# Tuning an antibody against a Coxiella burnetii DUF1601 protein

The starting design is an antibody Fv that sits across a mostly helical face of its target, a DUF1601 domain-containing protein from Coxiella burnetii.

Target: MGFNIFLIPIQCAIAKNVERLNPQGIANTLWTLATMNVRRRELEVQGLSDRLLDAVYYNAEQFNSQDIANTLWALAAMGMRWRELEEQGLSDRLLPRLKFF

Starting design: VH: EVQLVQSGAEVKKPGESLKISCKASGYDFTLFRIGWVRQMPGKGLEWMGIIVIYNSDTRYSPSFQGQVTISADKSISTAYLQWSSLKASDTAMYYCARARISSYALAYWGQGTLVTVSS VL: DIQMTQSPSSLSASVGDRVTITCQASQDIFLYLNWYQQKPGKAPKLLIYDADSLQTGVPSRFSGSGSGTDFTLTISSLQPEDIATYYCQQGPPTSPSTFGQGTKVEIK

In silico complex, binder last:
Amino acid sequence: MGFNIFLIPIQCAIAKNVERLNPQGIANTLWTLATMNVRRRELEVQGLSDRLLDAVYYNAEQFNSQDIANTLWALAAMGMRWRELEEQGLSDRLLPRLKFF
Amino acid sequence: EVQLVQSGAEVKKPGESLKISCKASGYDFTLFRIGWVRQMPGKGLEWMGIIVIYNSDTRYSPSFQGQVTISADKSISTAYLQWSSLKASDTAMYYCARARISSYALAYWGQGTLVTVSS
Amino acid sequence: DIQMTQSPSSLSASVGDRVTITCQASQDIFLYLNWYQQKPGKAPKLLIYDADSLQTGVPSRFSGSGSGTDFTLTISSLQPEDIATYYCQQGPPTSPSTFGQGTKVEIK
């Protein structure tokens, strides 16, 4: 596991801003982390994965279909399994939004 | 306006059970964490634990693990702190508090519930 | 288990003084340090979250700084209504939280 020297500024930026992100911001943040190959464990060290999932849950009713798709893709790319989403209550929160779009 | 209204003061004997409540209003109860804080007479604040309402995930301070139960009832927007068998050392003020989004920072506090356990 | 040590345990200062309270964590807690004010007979009030972010409605004379293990709460000009006990709290989402032991602030 190599140390990414740029990860600390990214972690700080997420920690300072996660509460203020709108649905697009949350989805884009997750998508960007996934495309940069930031691993789930690297986010878990500072509790940021839990904070991002809380932000998804808080904003779920405001997500459009693109936000949902980007979020689900990013979570899967970072190794999140469907059963984990169910345990966090996110599947119940997100599935009704998919049906409406 | 966010409000947390706690149940009234309790006077109990050692060995009795107790469940105190924290009723939330003014926001979507499921979206925020609720923490519990003890303050013994003349002492500082002690973090007891926190519950994530939407998935019921609960974390306890090691000092309180197995000593109390934190729970919630989403249908009535109420969090609970519960003892199966009270001790005299449980005499304290107990606060519930709602965290900020995605955080352990406790932004809104109940008025406190004084629990007195005396033989 | 993360220990939080506040300094000093108490202090007295004059109105208008700059007051500094420090909090030291036993291990790196990133920026996850919060500050609370508690007046006698009242519930605590959040002042600062995540090391340096001011809670809504808190006067700007309060500020926080630090990261890692060393954190500071500063009152730039102490006011009579600032008589209280101040607590730090470490609170990363991934571990149990702890409070410091408190700092009692009085006016001379």

Numbering is sequential along each chain. Antibody residues are marked VH or VL, and unmarked residues belong to the target. VH covers D54, Y57, Y58 and Q88, with its third loop reaching E19 and R51. VL lies against the helix from Q11 to K16 and also meets Q46 and R51.

All structures and binding outcomes here are computer predictions, not measurements. Each candidate is built on, and compared with, the best design so far, called the parent sequence.

## 1. VL position 52

Problem: VL D52 forms a salt bridge with K16. What does VL D52->Q do?

Solution: It is predicted to destabilize the complex greatly. No reliable pose emerges, but glutamine is neutral, so the charge facing K16 probably matters.

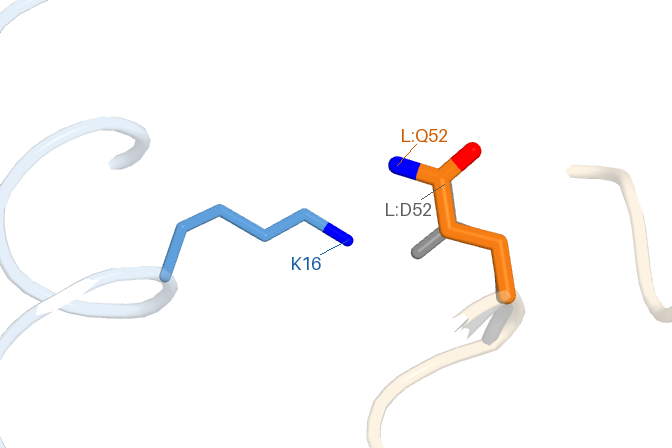
VL D52->Q is overlaid on the parent pose, with the old side chain gray, the new one orange and target K16 blue. Here and below, any dashes link polar atoms that lie close in one sampled model; only those that persist from model to model count as bonds in the text.

## 2. VH 31 and 54, VL 49 and 93

Problem: VH L31 packs against Y57 and Y58, while VH Y54 hydrogen-bonds to D54 and touches Y57 and Q88. VL Y49 grazes E19 and R20, and VL P93 grazes G47, D50 and R51. What follows from VH L31->Q and Y54->H with VL Y49->K and P93->G?

Solution: The set is predicted to destabilize the complex. Lost packing on the target's tyrosines may contribute, though the new contacts are uncertain.

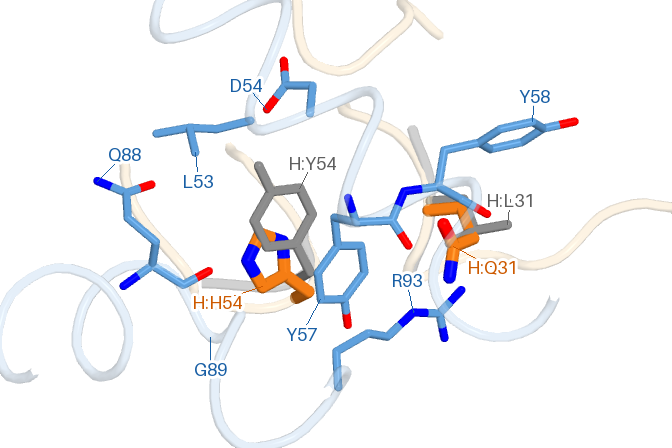
VH Y54->H and L31->Q are overlaid on the parent pose near target D54, Y57 and Y58.

## 3. VH position 31

Problem: How does VH L31->N fare alone, replacing the leucine against Y57 and Y58?

Solution: Destabilization is predicted, with no dependable pose. A small polar amide probably suits these aromatic rings less than a hydrophobic side chain does.

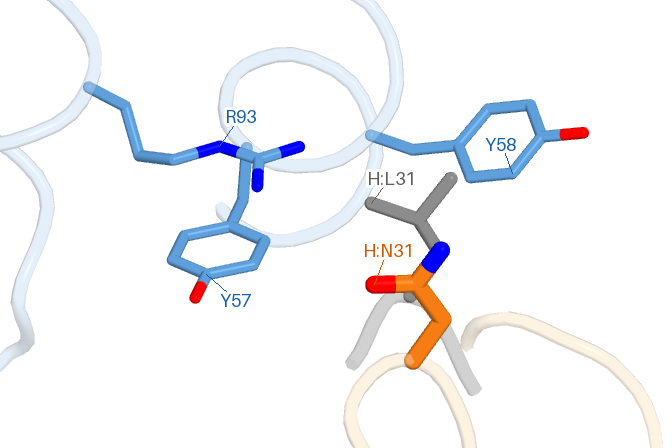
VH L31->N appears beside target Y57, Y58 and R93.

## 4. VH 54 and 100, VL 93

Problem: VH Y54 bonds to D54, VH R100 pairs with E19, and VL P93 skims G47. What about VH Y54->E and R100->K with VL P93->Y?

Solution: The complex is predicted to be far less stable. Its geometry is unresolved, but a glutamate near D54 could be repelled.

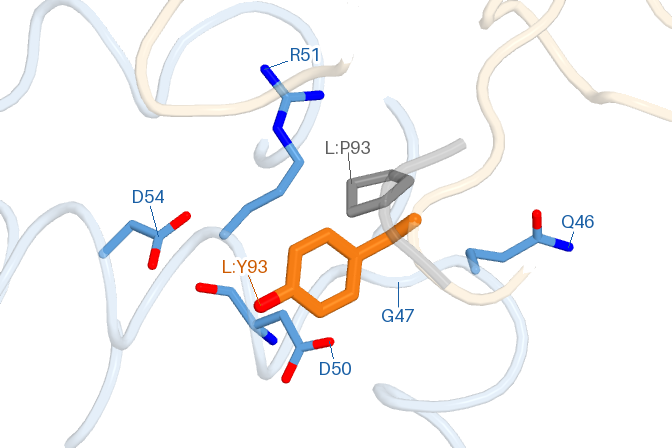
VL P93->Y is overlaid on the parent pose near target G47, D50 and R51.

## 5. VH 100, VL 30, 53 and 93

Problem: VH R100 pairs with E19, and VL F30 covers Q11, C12, A15 and Q46. VL S53 and VL P93 brush K16 and G47, respectively. What comes of VH R100->N with VL F30->P, S53->R and P93->R?

Solution: Strong destabilization is predicted, without a trustworthy pose. Removing both a salt bridge and an aromatic contact is a plausible cause.

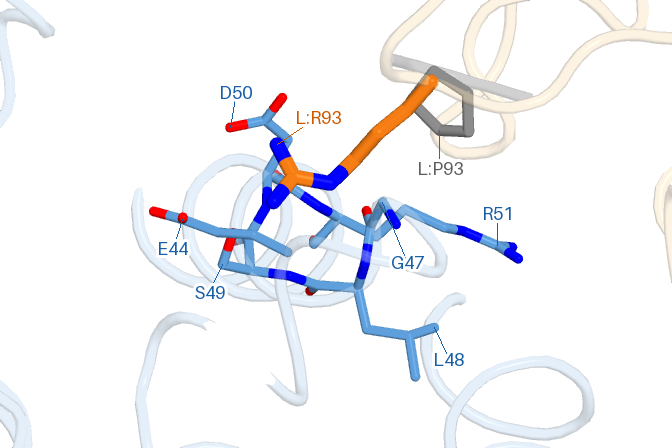
VL P93->R is overlaid on the parent pose near target E44, D50 and R51.

## 6. VH position 54

Problem: VH Y54 hydrogen-bonds to D54 and rests against Y57 and Q88. How does VH Y54->R compare?

Solution: It is predicted to stabilize the complex and enters the parent sequence. Arginine forms a salt bridge with D54, still lies against Y57, and hydrogen-bonds to the side chain and backbone of Q88. The backbones of VH S102 and VH S103 also gain bonds to E19. Arginine's length probably preserves packing while its charge complements the acid.

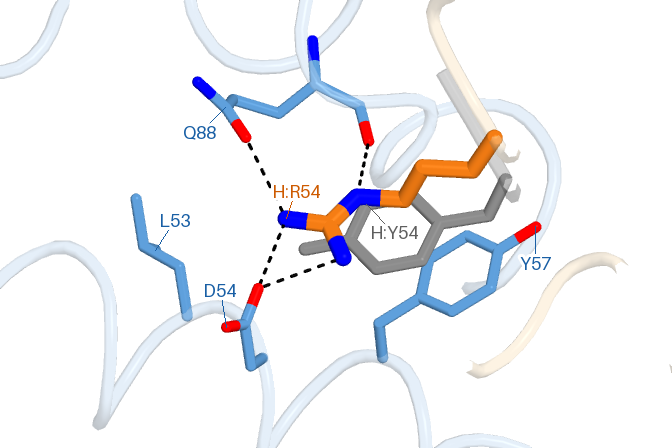
VH Y54->R appears with target L53, D54, Y57 and Q88.

## 7. VH 102 and 103, VL 31 and 52

Problem: VH S102 and VH S103 bond to E19, VL L31 touches A15 and K16, and VL D52 pairs with K16. What happens with VH S102->F and S103->Y plus VL L31->R and D52->S?

Solution: Together they are predicted to destabilize the complex severely. The pose is uncertain, but K16 loses an acidic partner and may face a repelling arginine.

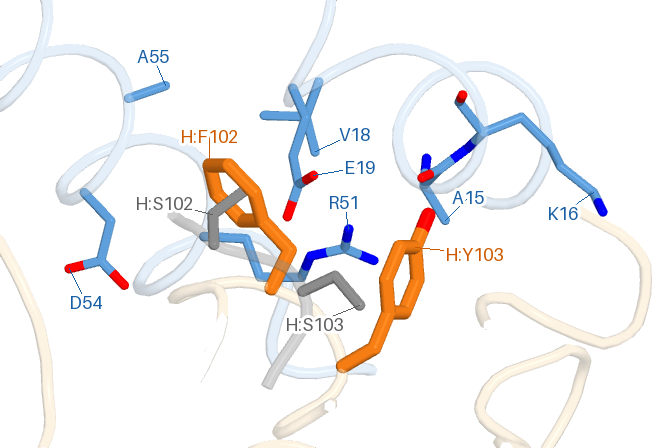
VH S102->F and S103->Y are overlaid on the parent pose near target E19, R51 and D54.

## 8. VH 32, 101 and 102

Problem: VH F32 touches Y58, VH I101 touches E19 and Y58, and VH S102 bonds to E19 and R51. What do VH F32->Y, I101->V and S102->N do?

Solution: A large loss of stability is predicted. The valine keeps both partners and the asparagine reaches D54 and A55, but the tyrosine scarcely meets Y58. Both backbone bonds to E19 vanish, as does VH R100's packing there. These losses may add up.

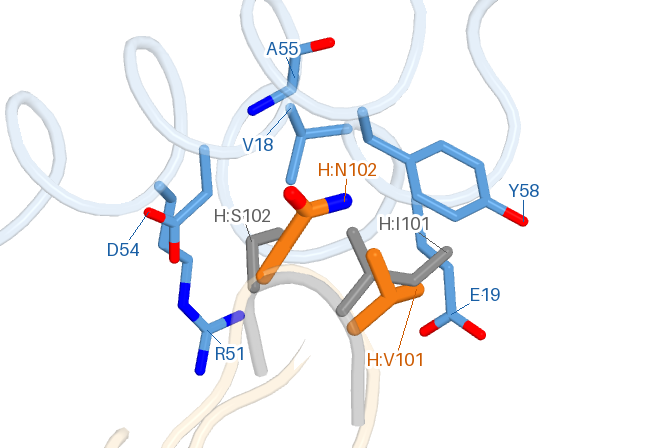
VH S102->N and I101->V appear with target E19, A55 and Y58.

## 9. VH 31, VL 29, 31 and 53

Problem: VH L31 meets Y57 and Y58, VL L31 meets A15 and K16, VL S53 now grazes R20, and VL I29 has no lasting contact. What about VH L31->F with VL I29->V, L31->I and S53->D?

Solution: This candidate is predicted to stabilize the complex, and all four substitutions carry forward. VH F31 spans Y57, Y58 and R93, while VL D53 forms salt bridges with K16 and R20. The other two positions keep their contact patterns. VH T30 gains Y57 as VH F32 leaves Y58, and the backbone bonds to E19 disappear. Broader packing and added charge pairing are likely contributors, though neither is isolated.

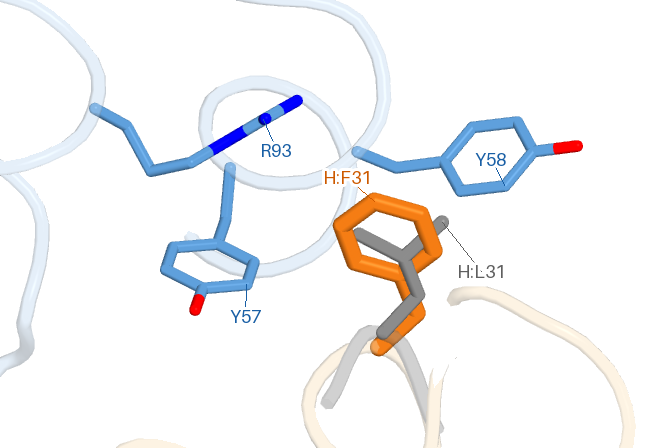
VH L31->F appears beside target Y57, Y58 and R93.

## 10. VH position 102

Problem: VH S102 now hydrogen-bonds with R51 and A55. What does VH S102->F change?

Solution: Predicted stability is about the same, so the parent sequence stays. The ring nestles among V18, E19, D54, A55 and Y58, perhaps only repaying the lost hydroxyl bonds and lost packing elsewhere on A15 and L53.

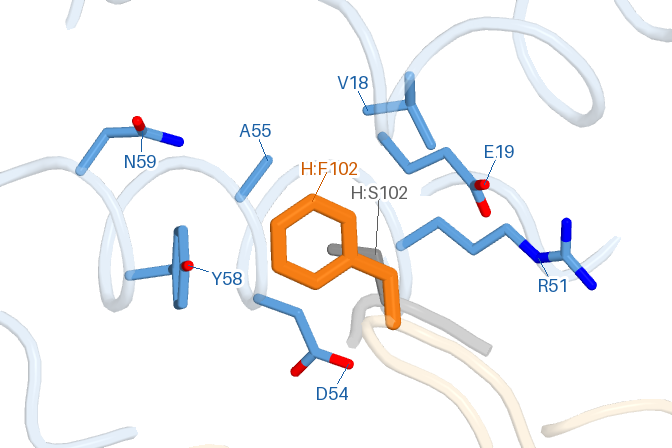
VH S102->F appears among target V18, E19, A55 and Y58.

## 11. VH position 103

Problem: VH S103 only brushes E19, R51 and D54. What does VH S103->Q do?

Solution: It is predicted to leave stability essentially unchanged and is not kept. Glutamine bonds to E19 and leans on R51, but hydrogen bonds lost elsewhere, to Q88 and R51, may offset this.

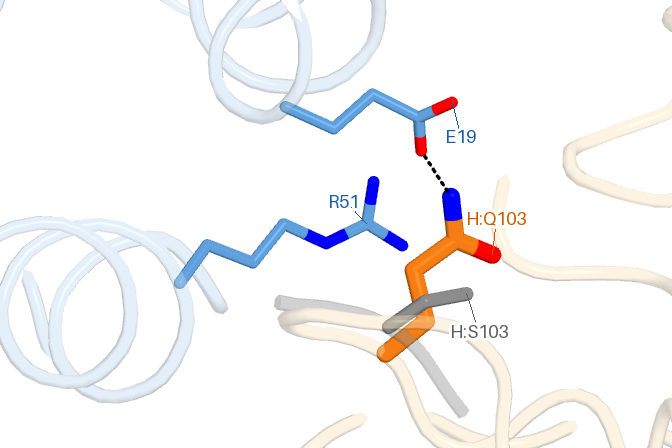
VH S103->Q appears with target E19 and R51.

## 12. VH 102, VL 31 and 96

Problem: VH S102 bonds with R51 and A55, VL I31 touches A15 and K16, and VL P96 has no persistent partner. How do VH S102->R, VL I31->L and VL P96->H fare?

Solution: They are predicted to destabilize the complex sharply. No clear pose results, though an arginine beside R51 could bring repulsion.

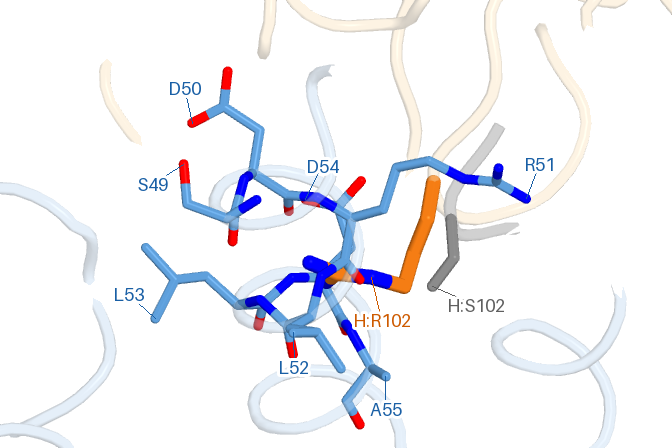
VH S102->R is overlaid on the parent pose near target R51, D54 and A55.

## 13. VH 33, VL 30, 32 and 53

Problem: VH R33 pairs with D54, VL F30 covers the patch around C12, VL Y32 bonds to Q46 and R51, and VL D53 pairs with K16 and R20. What follows from VH R33->K with VL F30->V, Y32->W and D53->G?

Solution: The prediction is a much less stable complex. Lysine retains the D54 bridge and tryptophan lies against A15 and R51, but valine hardly reaches the target. The lost aromatic packing, tyrosine hydrogen bonds and aspartate salt bridges may share the blame.

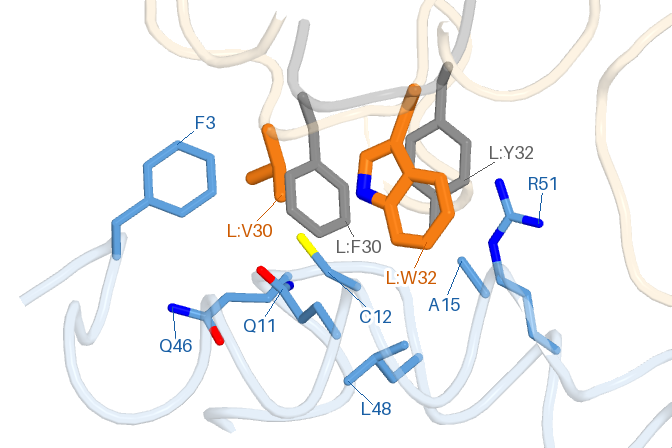
VL Y32->W and F30->V appear near target C12, A15, Q46 and R51.

## 14. VH 54 and 102 to 104

Problem: VH R54 engages D54, Y57 and Q88, VH S102 bonds with R51 and A55, and VH S103 and VH Y104 skim R51. What about VH R54->N, S102->E, S103->V and Y104->L?

Solution: Heavy destabilization is predicted, and the contacts cannot be placed. D54 loses a positive partner and may gain an acidic neighbor, both plausibly costly.

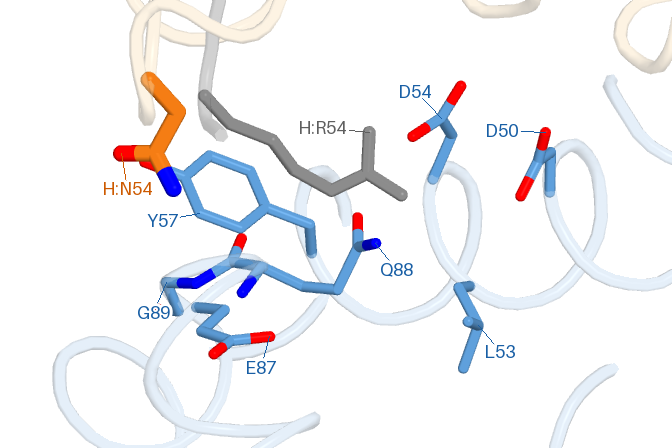
VH R54->N is overlaid on the parent pose near target D54, Y57 and Q88.

## 15. VH 52, 99, 102 and 103

Problem: VH V52 and VH A99 make no consistent target contact, VH S102 bonds with R51 and A55, and VH S103 brushes E19, R51 and D54. What comes of VH V52->T, A99->S, S102->F and S103->Q?

Solution: The combination is predicted to stabilize the complex and becomes the parent sequence. VH F102 contacts V18, E19, D54, A55 and Y58, and VH Q103 rests on R51. Each was neutral alone, so they may cooperate, or the other two substitutions, still off the target, may adjust the loops.

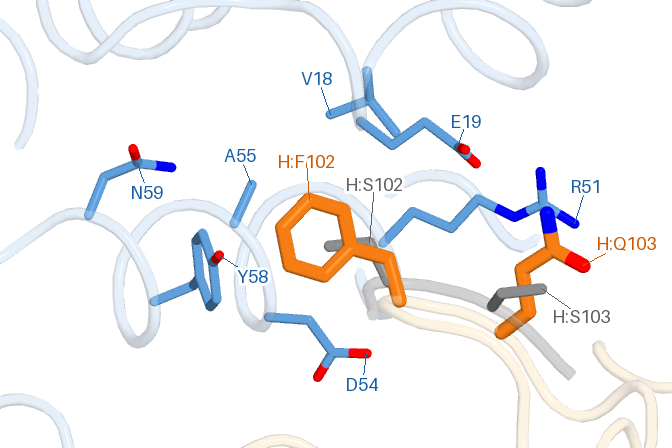
VH S102->F and S103->Q appear among target V18, E19, R51 and Y58.

## 16. VH 59 and 104, VL 93

Problem: VH R59 forms a salt bridge with target D50, VH Y104 hydrogen-bonds to the same residue, and VL P93 touches G47. What do VH R59->E, VH Y104->H and VL P93->V do?

Solution: Stabilization of the complex is predicted, and all three are kept. VH E59 has no regular partner, VH H104 merely packs against target D50, and VL V93 stays on G47. VL Y32 gains A15, but with two polar links to target D50 gone, the contacts do not explain the result.

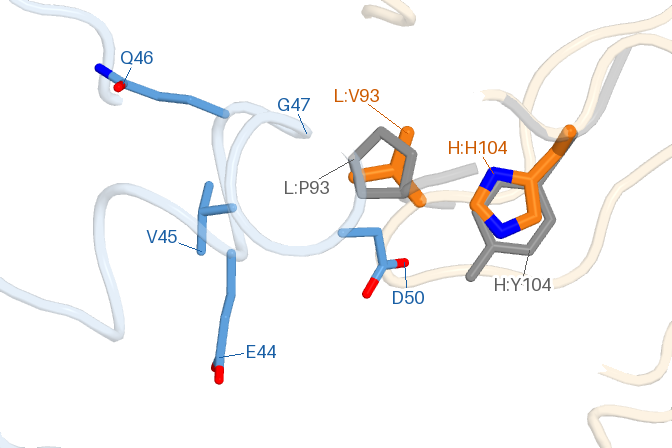
VL P93->V and VH Y104->H appear near target G47 and D50.

## 17. VL position 50

Problem: VL D50 pairs with R51 and bonds through its backbone to K16. How does VL D50->I fare?

Solution: This single substitution is predicted to destabilize the complex greatly. Isoleucine keeps the backbone bond and touches K16, so the missing R51 salt bridge is the likeliest cause, alongside lost packing on Q11, A15 and R51.

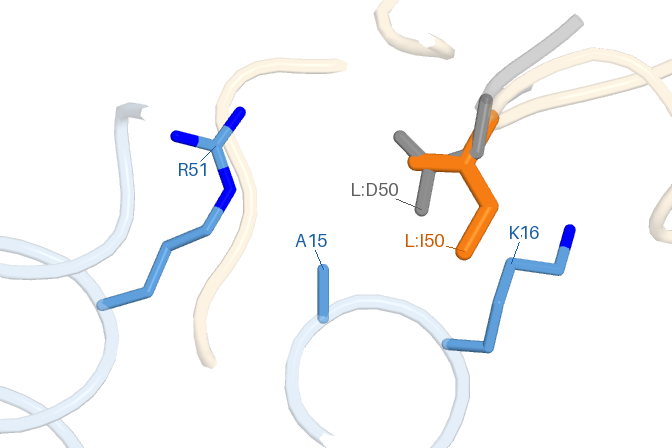
VL D50->I appears with target A15, K16 and R51.

## 18. VL 28, 32 and 50

Problem: VL D28 has no fixed contact, VL Y32 bonds to Q46's backbone and touches A15, G47 and R51, and VL D50 pairs with R51. What about VL D28->N, Y32->W and D50->G?

Solution: The complex is predicted to be strongly destabilized, with no settled pose. Losing the acid facing R51 may again be responsible, perhaps with the tyrosine's hydrogen bond.

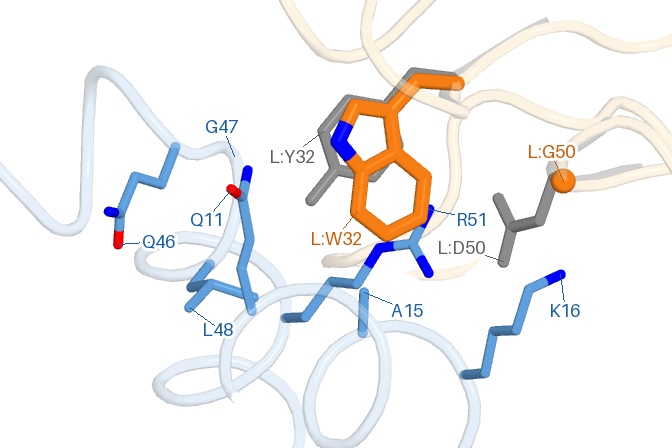
VL Y32->W and D50->G are overlaid on the parent pose near target K16, Q46 and R51.

## What the target asks of a binder

Candidate 16 is the best overall, predicted to form a far more stable complex than the starting design.

Final design: VH: EVQLVQSGAEVKKPGESLKISCKASGYDFTFFRIGWVRQMPGKGLEWMGIITIRNSDTEYSPSFQGQVTISADKSISTAYLQWSSLKASDTAMYYCARSRIFQHALAYWGQGTLVTVSS VL: DIQMTQSPSSLSASVGDRVTITCQASQDVFIYLNWYQQKPGKAPKLLIYDADDLQTGVPSRFSGSGSGTDFTLTISSLQPEDIATYYCQQGPVTSPSTFGQGTKVEIK

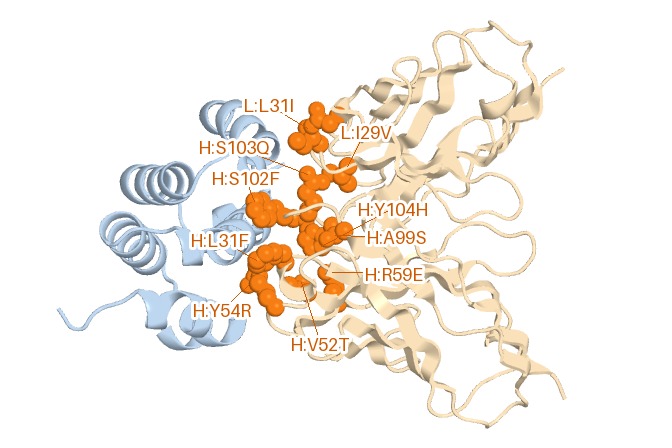
The final complex shows the target in pale blue, the antibody in pale orange and the changed side chains as orange spheres.

The predictions favor matched charges: acids at VL 50 for R51 and at VL 52 for K16, and arginine at VH 54 for D54 and Q88. Single substitutions support all three. VH R33, VH R100 and VL D53 add salt bridges to D54, E19 and K16, respectively, though none is tested alone.

They also favor hydrophobic or aromatic packing, with VH 31 against Y57 and Y58, VL F30 against Q11 and C12, and VL Y32 beside Q46 and R51. VH F102 fills the space between V18 and Y58, but accompanies a gain only in combination.

They argue against removing the VL acids or putting a small polar residue at VH 31 and, less certainly, against placing like charges beside K16, R51 or D54.